# Substitutions in a minibinder against a phage gp6-like head-tail connector protein

The target was a phage gp6-like head-tail connector protein from Bacillaceae.

Target sequence: MGEEQLEGLRDQLKSYLHITWNEEDATLLDKVKEGIAYLDDIAGTKIDYTTDLKAKPLLMDYGRYAYNHSLELFEINFERELFKLSLREGINAYEATNTEAGS

Starting minibinder sequence: SDEEREIRRLRRRIIEDARNLYEIVEILVEERGITNPRVLEILLRRAIFIFKLLNRKIVEKDEELKRAAEKQIPVLRRALKKLFERARRQ

Modelled complex:
Amino acid sequence: MGEEQLEGLRDQLKSYLHITWNEEDATLLDKVKEGIAYLDDIAGTKIDYTTDLKAKPLLMDYGRYAYNHSLELFEINFERELFKLSLREGINAYEATNTEAGS
Amino acid sequence: SDEEREIRRLRRRIIEDARNLYEIVEILVEERGITNPRVLEILLRRAIFIFKLLNRKIVEKDEELKRAAEKQIPVLRRALKKLFERARRQ
Repeated sequence: MGEEQLEGLRDQLKSYLHITWNEEDATLLDKVKEGIAYLDDIAGTKIDYTTDLKAKPLLMDYGRYAYNHSLELFEINFERELFKLSLREGINAYEATNTEAGS
Repeated sequence: SDEEREIRRLRRRIIEDARNLYEIVEILVEERGITNPRVLEILLRRAIFIFKLLNRKIVEKDEELKRAAEKQIPVLRRALKKLFERARRQ
């Protein structure tokens, strides 16, 4: 993802957290980047969080938990959604390979 | 003790995680009508992968929890294989 997209996601996180000040912008951007790396590992692939309507809320909640120093609870509270993300991406990767072969 | 109660709670969580994962796979197979054996094998491998990943920190707390998670893997595998056999018969 490009820097402009990451800053857009950071701004969405700010809105989610009701943060109107700019002093934490670099820290929030880092938390967005960390959340992307974490969720991409769960998914086993890189996701476009600007277009994926199921992955983006997970990224926003990752950022919320990180901001509130509660990140150790994220995996517990979102376990089902993380399972779904991982399983979905396993199927999608297979289907993309077979679709490409059939074209 | 408080520590013993926490270990029992985490053991139950490990068992519940496996059950929840089975249910999610079951719903996914039914909703998409998945019968392709290669797709089902991918689902099996991903399920085992994500179960291990999300329990990795819990099993570090105690050897009993590590053994509980390890015992759940063949249980989950057998249950998923039965689910997939039923799905392929349709």

All structures and outcomes described here were computed, and none was measured in an experiment.

## Leu21 to Met and Leu53 to Ala

The first candidate changed two binder leucines: Leu21 in helix 1, which lay against target Phe83, became Met, and Leu53 in helix 2, which touched target Ile42, became Ala. It ranked far worse than the start, which remained the working design. No reliable bound arrangement was predicted, so the loss could not be traced to either substitution.

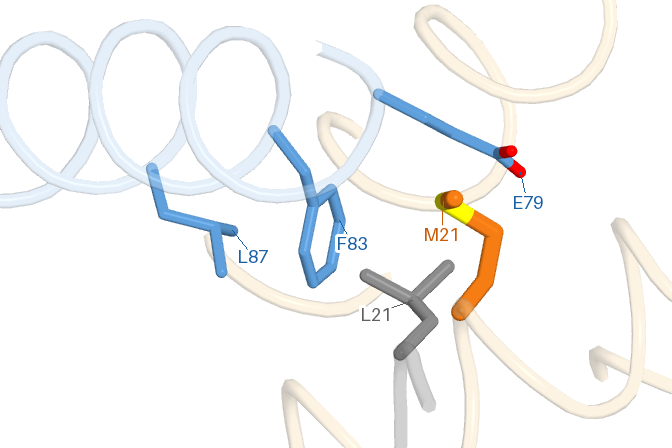
Binder Leu21 to Met, with the old side chain in gray, the new one in orange, and target Glu79, Phe83 and Leu87 in blue. Each close-up shows one of several predicted models, with close polar atoms joined by dashes; the text counts only contacts that most of the models share.

## Leu43 to Trp

Binder Leu43, in helix 2, rested on target Leu87 and Ile91. Replacing it with Trp was predicted to diminish binding greatly. The binder could no longer be placed with confidence, probably because the bulky indole did not fit the space that leucine had filled.

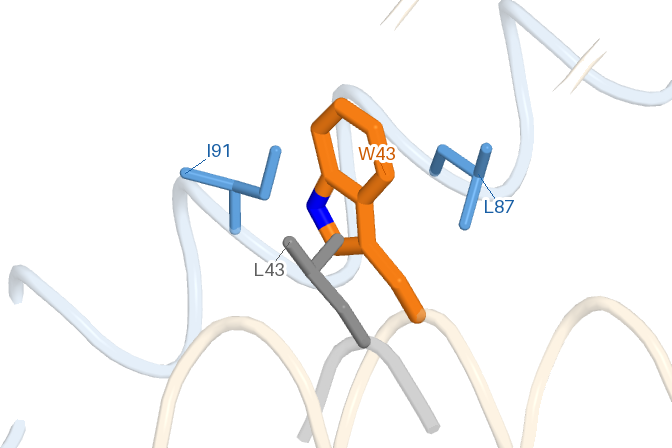
Binder Leu43 to Trp, beside target Leu87 and Ile91.

## Ile24 to Tyr and Leu28 to His

In binder helix 1, Tyr replaced Ile24, which touched target Arg80 and Phe83, and His replaced Leu28, which touched target Ile91. This candidate ranked far worse and gave no dependable complex. A large ring at 24 or a polar one at 28 may have disrupted the close nonpolar fit.

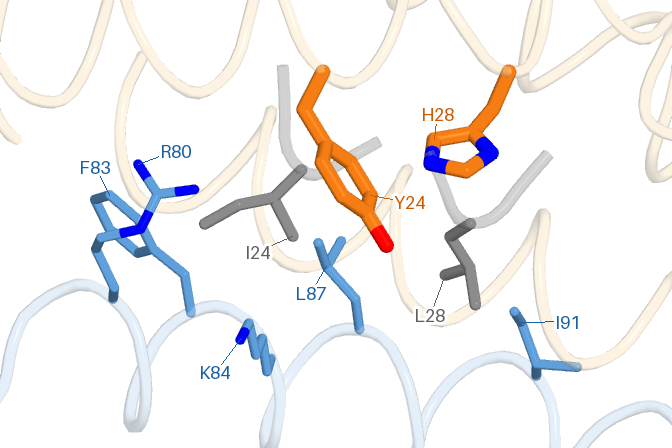
Binder Ile24 to Tyr and Leu28 to His, overlaid on the earlier design's pose, with target Arg80, Phe83, Lys84, Leu87 and Ile91.

## Asp17 to Arg

Asp17, in binder helix 1, sat against target Glu79, putting two negative charges close together. With Arg in its place, the candidate ranked far better and became the working design. Arg17 formed a salt bridge with Glu79 and also reached target Phe83. The substitution probably relieved a repulsion while supplying a longer side chain to lie along the aromatic ring.

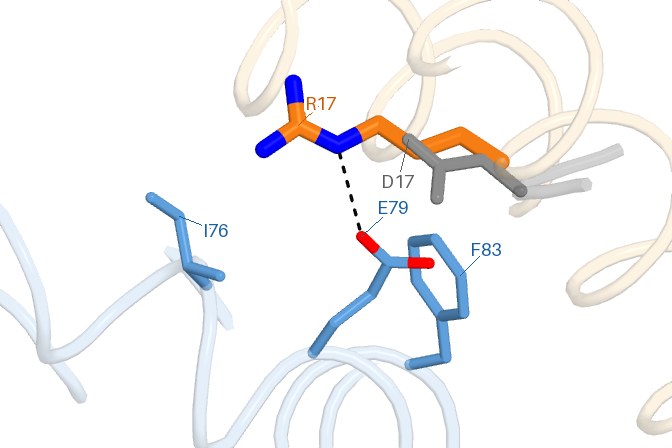
Binder Asp17 to Arg, with target Ile76, Glu79 and Phe83.

## Arg32 to Trp and Ile50 to Leu

Binder Arg32 in helix 1, which only grazed target Ile91 and Glu95, became Trp. Binder Ile50 in helix 2, nestled among target Ile42, Phe83 and Ser86, became Leu. Together they were predicted to diminish binding sharply.

Leu50 kept the same partners, while Trp32 settled on target Ile91 and binder Leu28 lost its contact there. Trp may have displaced that neighbor, or leucine's different branching may have fitted less well.

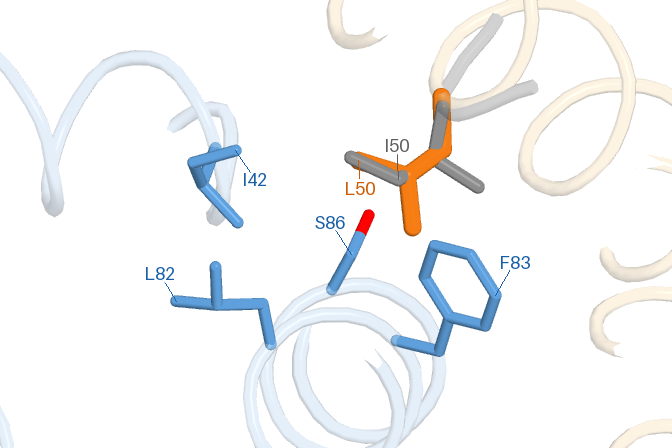
Binder Ile50 to Leu, among target Ile42, Leu82, Phe83 and Ser86.

## Ile50 to Lys

Binder Ile50, still facing target Ile42, Phe83 and Ser86, was next changed to Lys alone. The candidate ranked far worse, and its position on the target was uncertain. Burying a charge in a largely nonpolar site is costly, which was the likely cause.

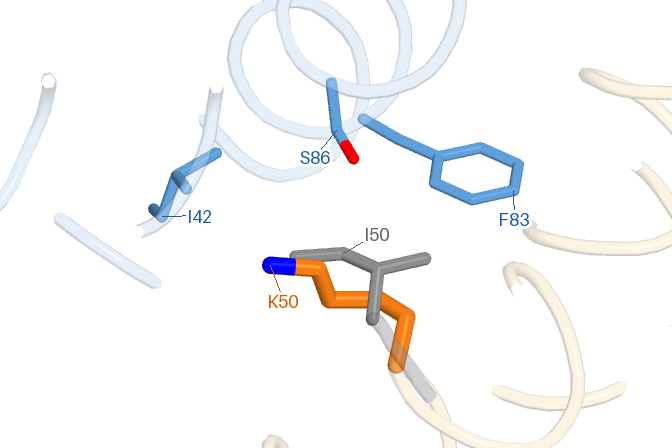
Binder Ile50 to Lys, with target Ile42, Phe83 and Ser86.

## Ile24 to Val and Leu28 to Ile

Val replaced binder Ile24, which lay against target Arg80 and Phe83, and Ile replaced binder Leu28, which met target Ile91. The pair ranked better, and both substitutions were carried forward. Val24 retained its partners, whereas Ile28 touched target Leu87 instead of Ile91. Compact, branched side chains may have let helix 1 sit more snugly, although neither substitution was tested alone.

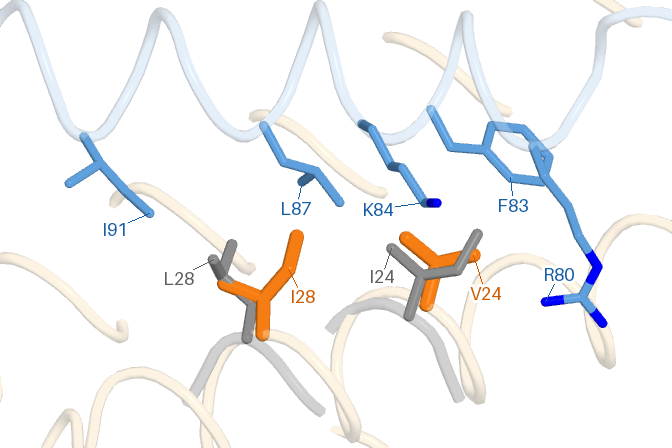
Binder Ile24 to Val and Leu28 to Ile, with target Arg80, Phe83, Lys84, Leu87 and Ile91.

## Ile42 to Val and Phe49 to Arg

In helix 2, the binder's own Ile42, which covered target Gly90 and Tyr94, became Val. Binder Phe49, in faint contact with target Asp41, Ile42 and Ser86, became Arg. These substitutions were predicted to boost binding, and both entered the working design.

Val42 kept the same contacts. Arg49 made a salt bridge with target Asp41 and hydrogen bonds to the backbone of target Asp41 and Ile42. Nearby, binder Leu53 gained contact with Asp41, and binder Arg46 lost a hydrogen bond to the backbone of target Ile42. The new polar contacts offered a plausible explanation, but Val42 may also have contributed.

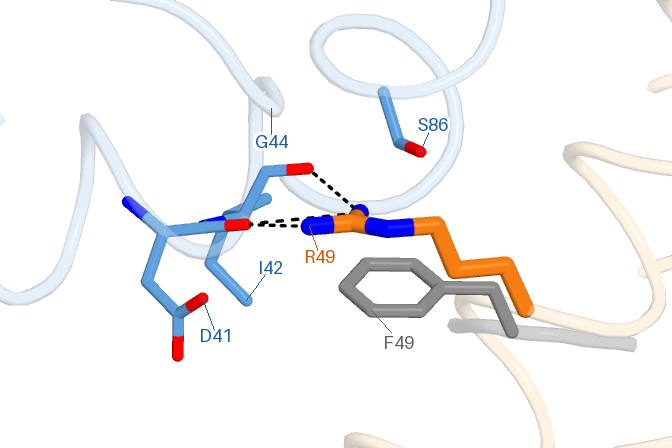
Binder Phe49 to Arg, with target Asp41, Ile42, Gly44 and Ser86.

## Asn20 to Met and Val42 to Phe

Binder Asn20 in helix 1, hydrogen-bonded to target Glu79, was changed to Met, and binder Val42, over target Gly90 and Tyr94, to Phe. The result ranked worse than the working design.

Met20 lay against target Glu79, Arg80 and Phe83 without the hydrogen bond, and Phe42 kept valine's partners. Binder Val24 and Ile28 gained contacts, but binder Arg17, Val25 and Arg38 parted from target Phe83, Leu87 and Tyr94, respectively. The larger side chains may have crowded out their neighbors.

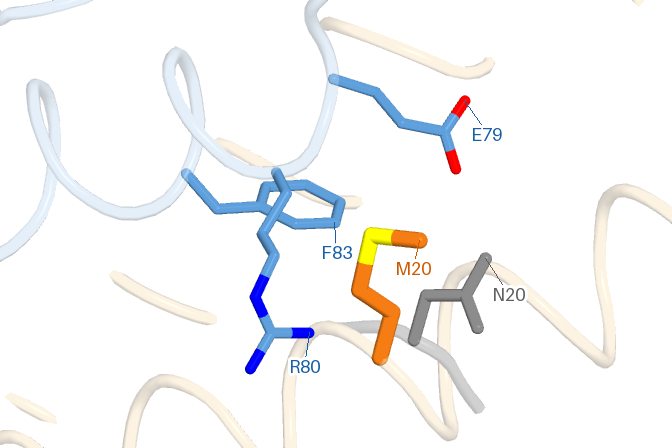
Binder Asn20 to Met, with target Glu79, Arg80 and Phe83.

## Arg17 to Leu and Ile27 to Asp

Leu replaced binder Arg17, which paired with target Glu79 and touched Phe83, while Asp replaced binder Ile27, a helix 1 residue with no lasting target contact. The ranking hardly moved, and the working design was retained.

Leu17 touched Phe83 but made no salt bridge, and Asp27 found no steady partner. This suggested that the earlier gain at position 17 owed more to removing the negative charge and reaching Phe83 than to the salt bridge itself.

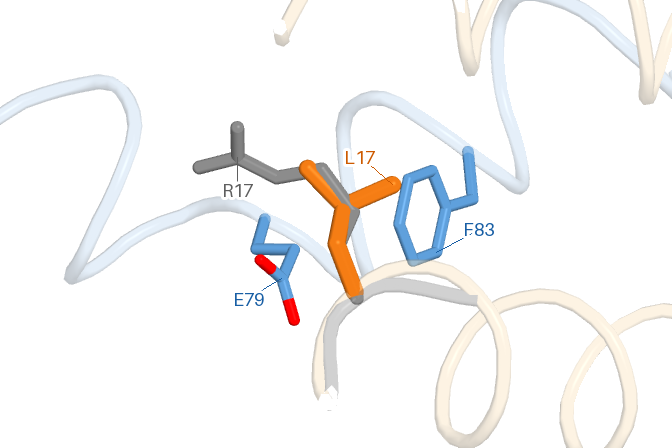
Binder Arg17 to Leu, beside target Glu79 and Phe83.

## Ile27 to Lys

Binder Ile27, which did not consistently touch the target, was then changed to Lys. Predicted binding was essentially unchanged, and the substitution was not kept. Lys27 also lacked a steady contact, which probably explained why either charge was tolerated here.

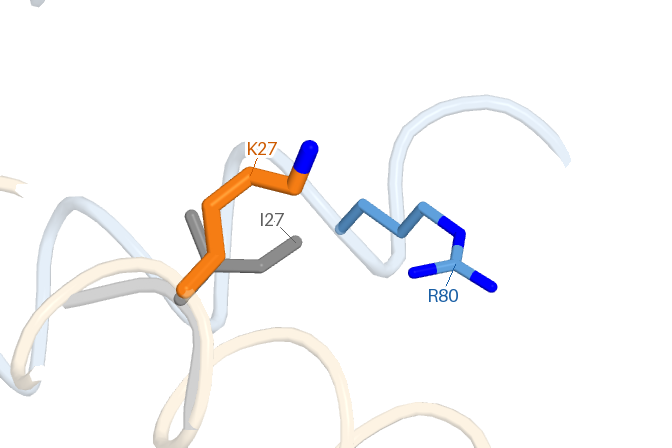
Binder Ile27 to Lys, with target Arg80.

## Leu21 to Ala

This candidate shortened binder Leu21, which rested on target Phe83, to Ala. It ranked worse. Ala21 still touched Phe83, and binder Asn20 and Val24 picked up contacts, but binder Leu53 left target Asp41 and binder Arg56 lost its salt bridge with target Glu75. The binder may have shifted to fill the vacated space, at a cost to helix 2.

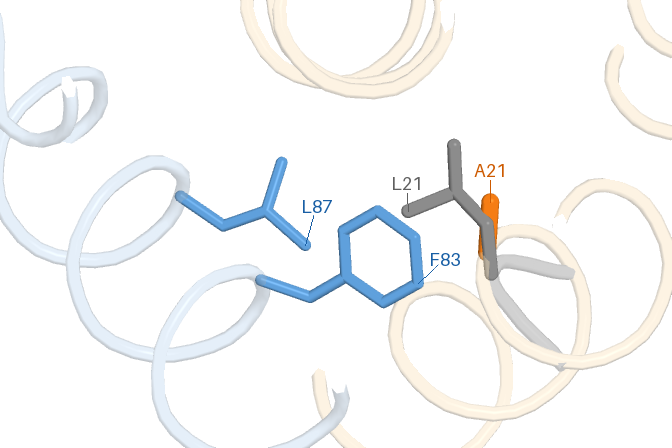
Binder Leu21 to Ala, with target Phe83 and Leu87.

## Leu21 to Tyr and Arg46 to Tyr

Tyr replaced both binder Leu21, against target Phe83, and binder Arg46 in helix 2, which lay over target Gly90 and hydrogen-bonded to the backbone of target Ala43 and Ser86. Predicted binding diminished steeply, and no trustworthy bound structure emerged. Crowding at 21 and the loss of arginine's hydrogen bonds were both possible causes.

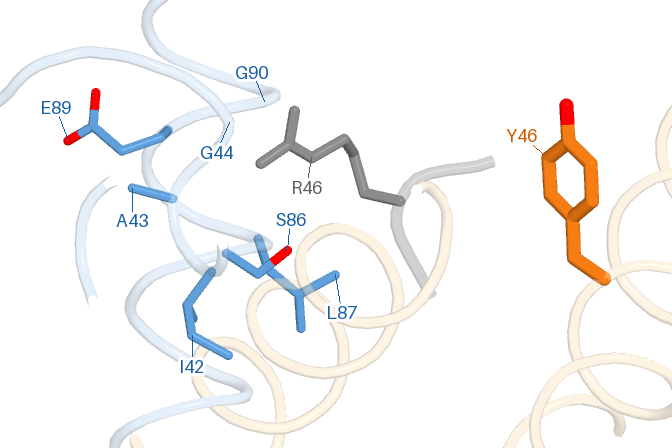
Binder Arg46 to Tyr, overlaid on the earlier design's pose, with target Ile42, Ala43, Gly44, Ser86, Leu87, Glu89 and Gly90.

## Val75 to Glu

Val75, in binder helix 3, had no regular contact with the target. A candidate with Glu there ranked about level with the working design and was not adopted. Glu75 was apparently too far from the interface for its charge to matter.

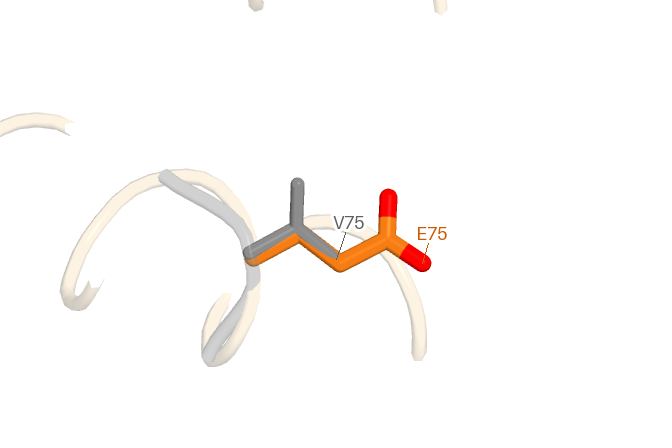
Binder Val75 to Glu, with no target residue near enough to be drawn.

## Val24 to Thr and Leu54 to Asp

Binder Val24, against target Arg80 and Phe83, became Thr, and binder Leu54 in helix 2, against target Glu75 and Phe83, became Asp. The combination ranked far worse.

Thr24 touched target Phe83, Lys84 and Leu87. Asp54 lost leucine's contacts and brought a negative charge near target Glu79. Binder Arg17 also left Phe83, and binder Arg49 lost its bonds to target Asp41. Repulsion like that inferred for Asp17 was a likely factor, though the effect of Thr24 could not be separated.

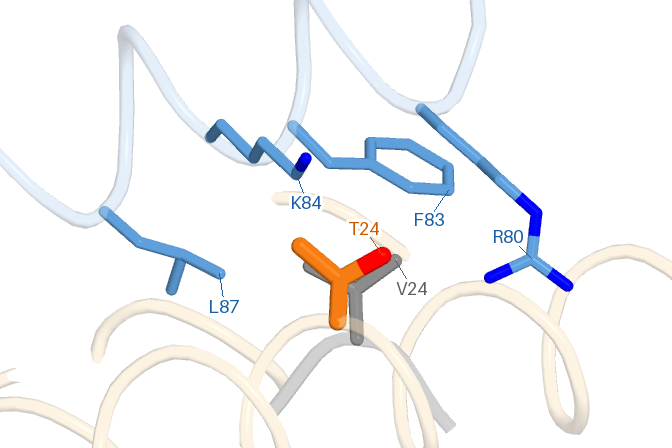
Binder Val24 to Thr, with target Arg80, Phe83, Lys84 and Leu87.

## Asn36 to Gly and Arg46 to Val

Gly replaced Asn36, a binder loop residue that brushed target Tyr94, and Val replaced binder Arg46, which bonded to the target backbone at Ala43 and Ser86. A large drop in binding was predicted. Gly36 had no stable contact, and Val46 touched target Leu87. Valine's side chain cannot donate hydrogen bonds, which probably mattered, although a more flexible loop may also have hurt.

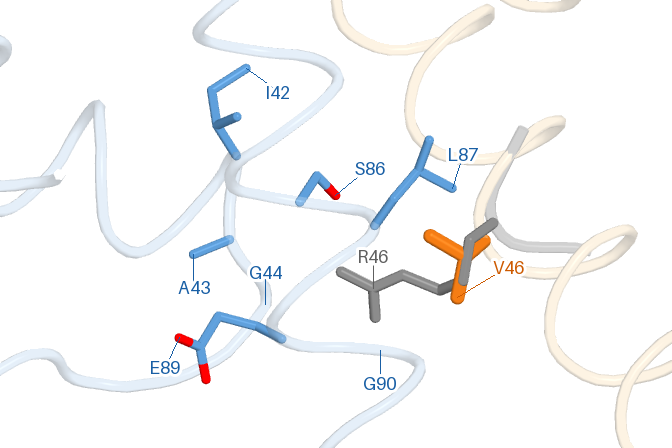
Binder Arg46 to Val, with target Ile42, Ala43, Gly44, Ser86, Leu87, Glu89 and Gly90.

## Arg46 to Pro

Binder Arg46, the partner of target Ala43, Ser86 and Gly90, was changed to Pro on its own. This candidate ranked far worse. Pro46 touched target Ser86 and Leu87, but the binder shifted, its Arg13 leaving target Ile76 and its Val25 and Ile28 leaving Leu87. Besides removing arginine's hydrogen bonds, proline probably distorted helix 2.

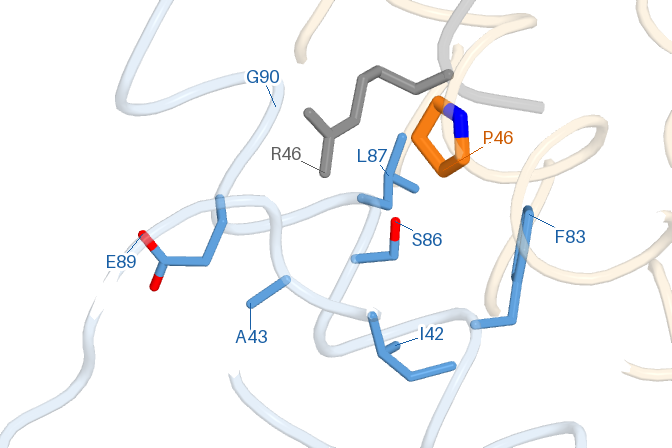
Binder Arg46 to Pro, with target Ile42, Ala43, Phe83, Ser86, Leu87, Glu89 and Gly90.

## Leu21 to Trp and Leu43 to Ile

Binder Leu21, on target Phe83, became Trp, and binder Leu43, on target Leu87 and Ile91, became Ile. The pair was predicted to diminish binding greatly. Trp21 still met Phe83, but Ile43 reached only Ile91, and binder Arg13 and Val25 lost target Ile76 and Leu87, respectively. The indole may have pushed helix 1 outward, and isoleucine's shape may have left Leu87 less well covered.

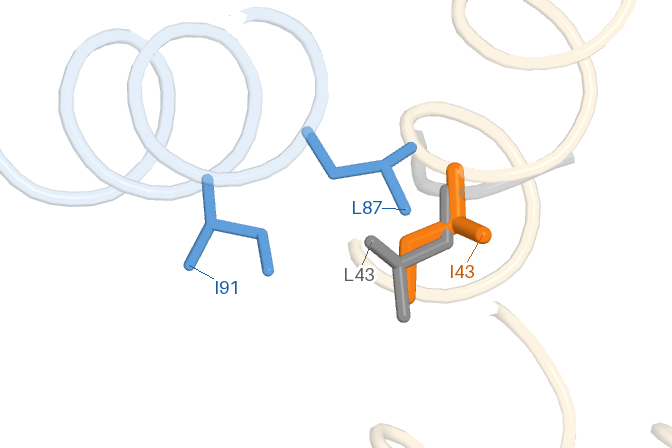
Binder Leu43 to Ile, beside target Leu87 and Ile91.

## The final design

The best design overall combined Asp17 to Arg, Ile24 to Val, Leu28 to Ile, Ile42 to Val and Phe49 to Arg. It ranked far better than the start, and its interface was predicted with confidence.

Final sequence: SDEEREIRRLRRRIIERARNLYEVVEIIVEERGITNPRVLEVLLRRAIRIFKLLNRKIVEKDEELKRAAEKQIPVLRRALKKLFERARRQ

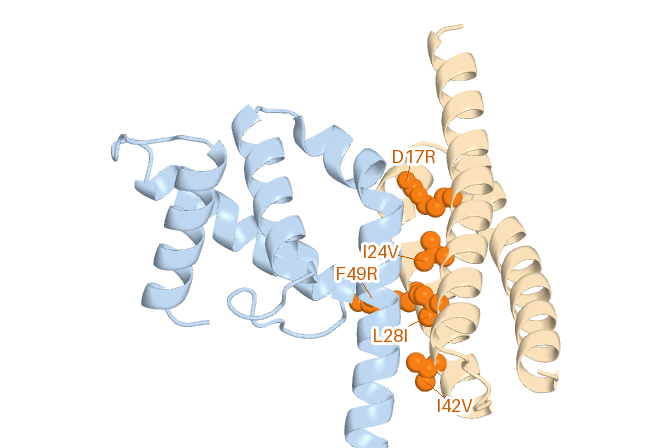
The whole final complex, with the target in pale blue, the binder in pale orange, and side chains that differ from the start as orange spheres.

## What this target wants from a binder

The predictions favored an aliphatic face on binder helices 1 and 2, covering target Ile42, Phe83, Leu87, Ile91 and Tyr94. The best version had Leu at binder positions 21, 43, 53 and 54, Ile at 28 and 50, and Val at 24, 25, 39 and 42.

Around that core, they favored polar side chains matched to the target. Binder Arg46 and Arg49 bonded to its backbone, binder Asn20 to Glu79, and binder Arg49, Arg56 and Glu23 paired with target Asp41, Glu75 and Arg80, respectively. Position 17 did well with Arg or Leu, both of which reached target Phe83 without a negative charge.

The predictions disfavored acidic residues near target Glu79 and, in the binder, Lys at 50, Trp at 43 and Ala at 21. Every candidate that replaced Arg46, or put an aromatic ring at 21, 24, 28 or 42, also ranked lower, although most carried a second substitution. Binder positions 27 and 75 accepted a charge but offered no predicted gain.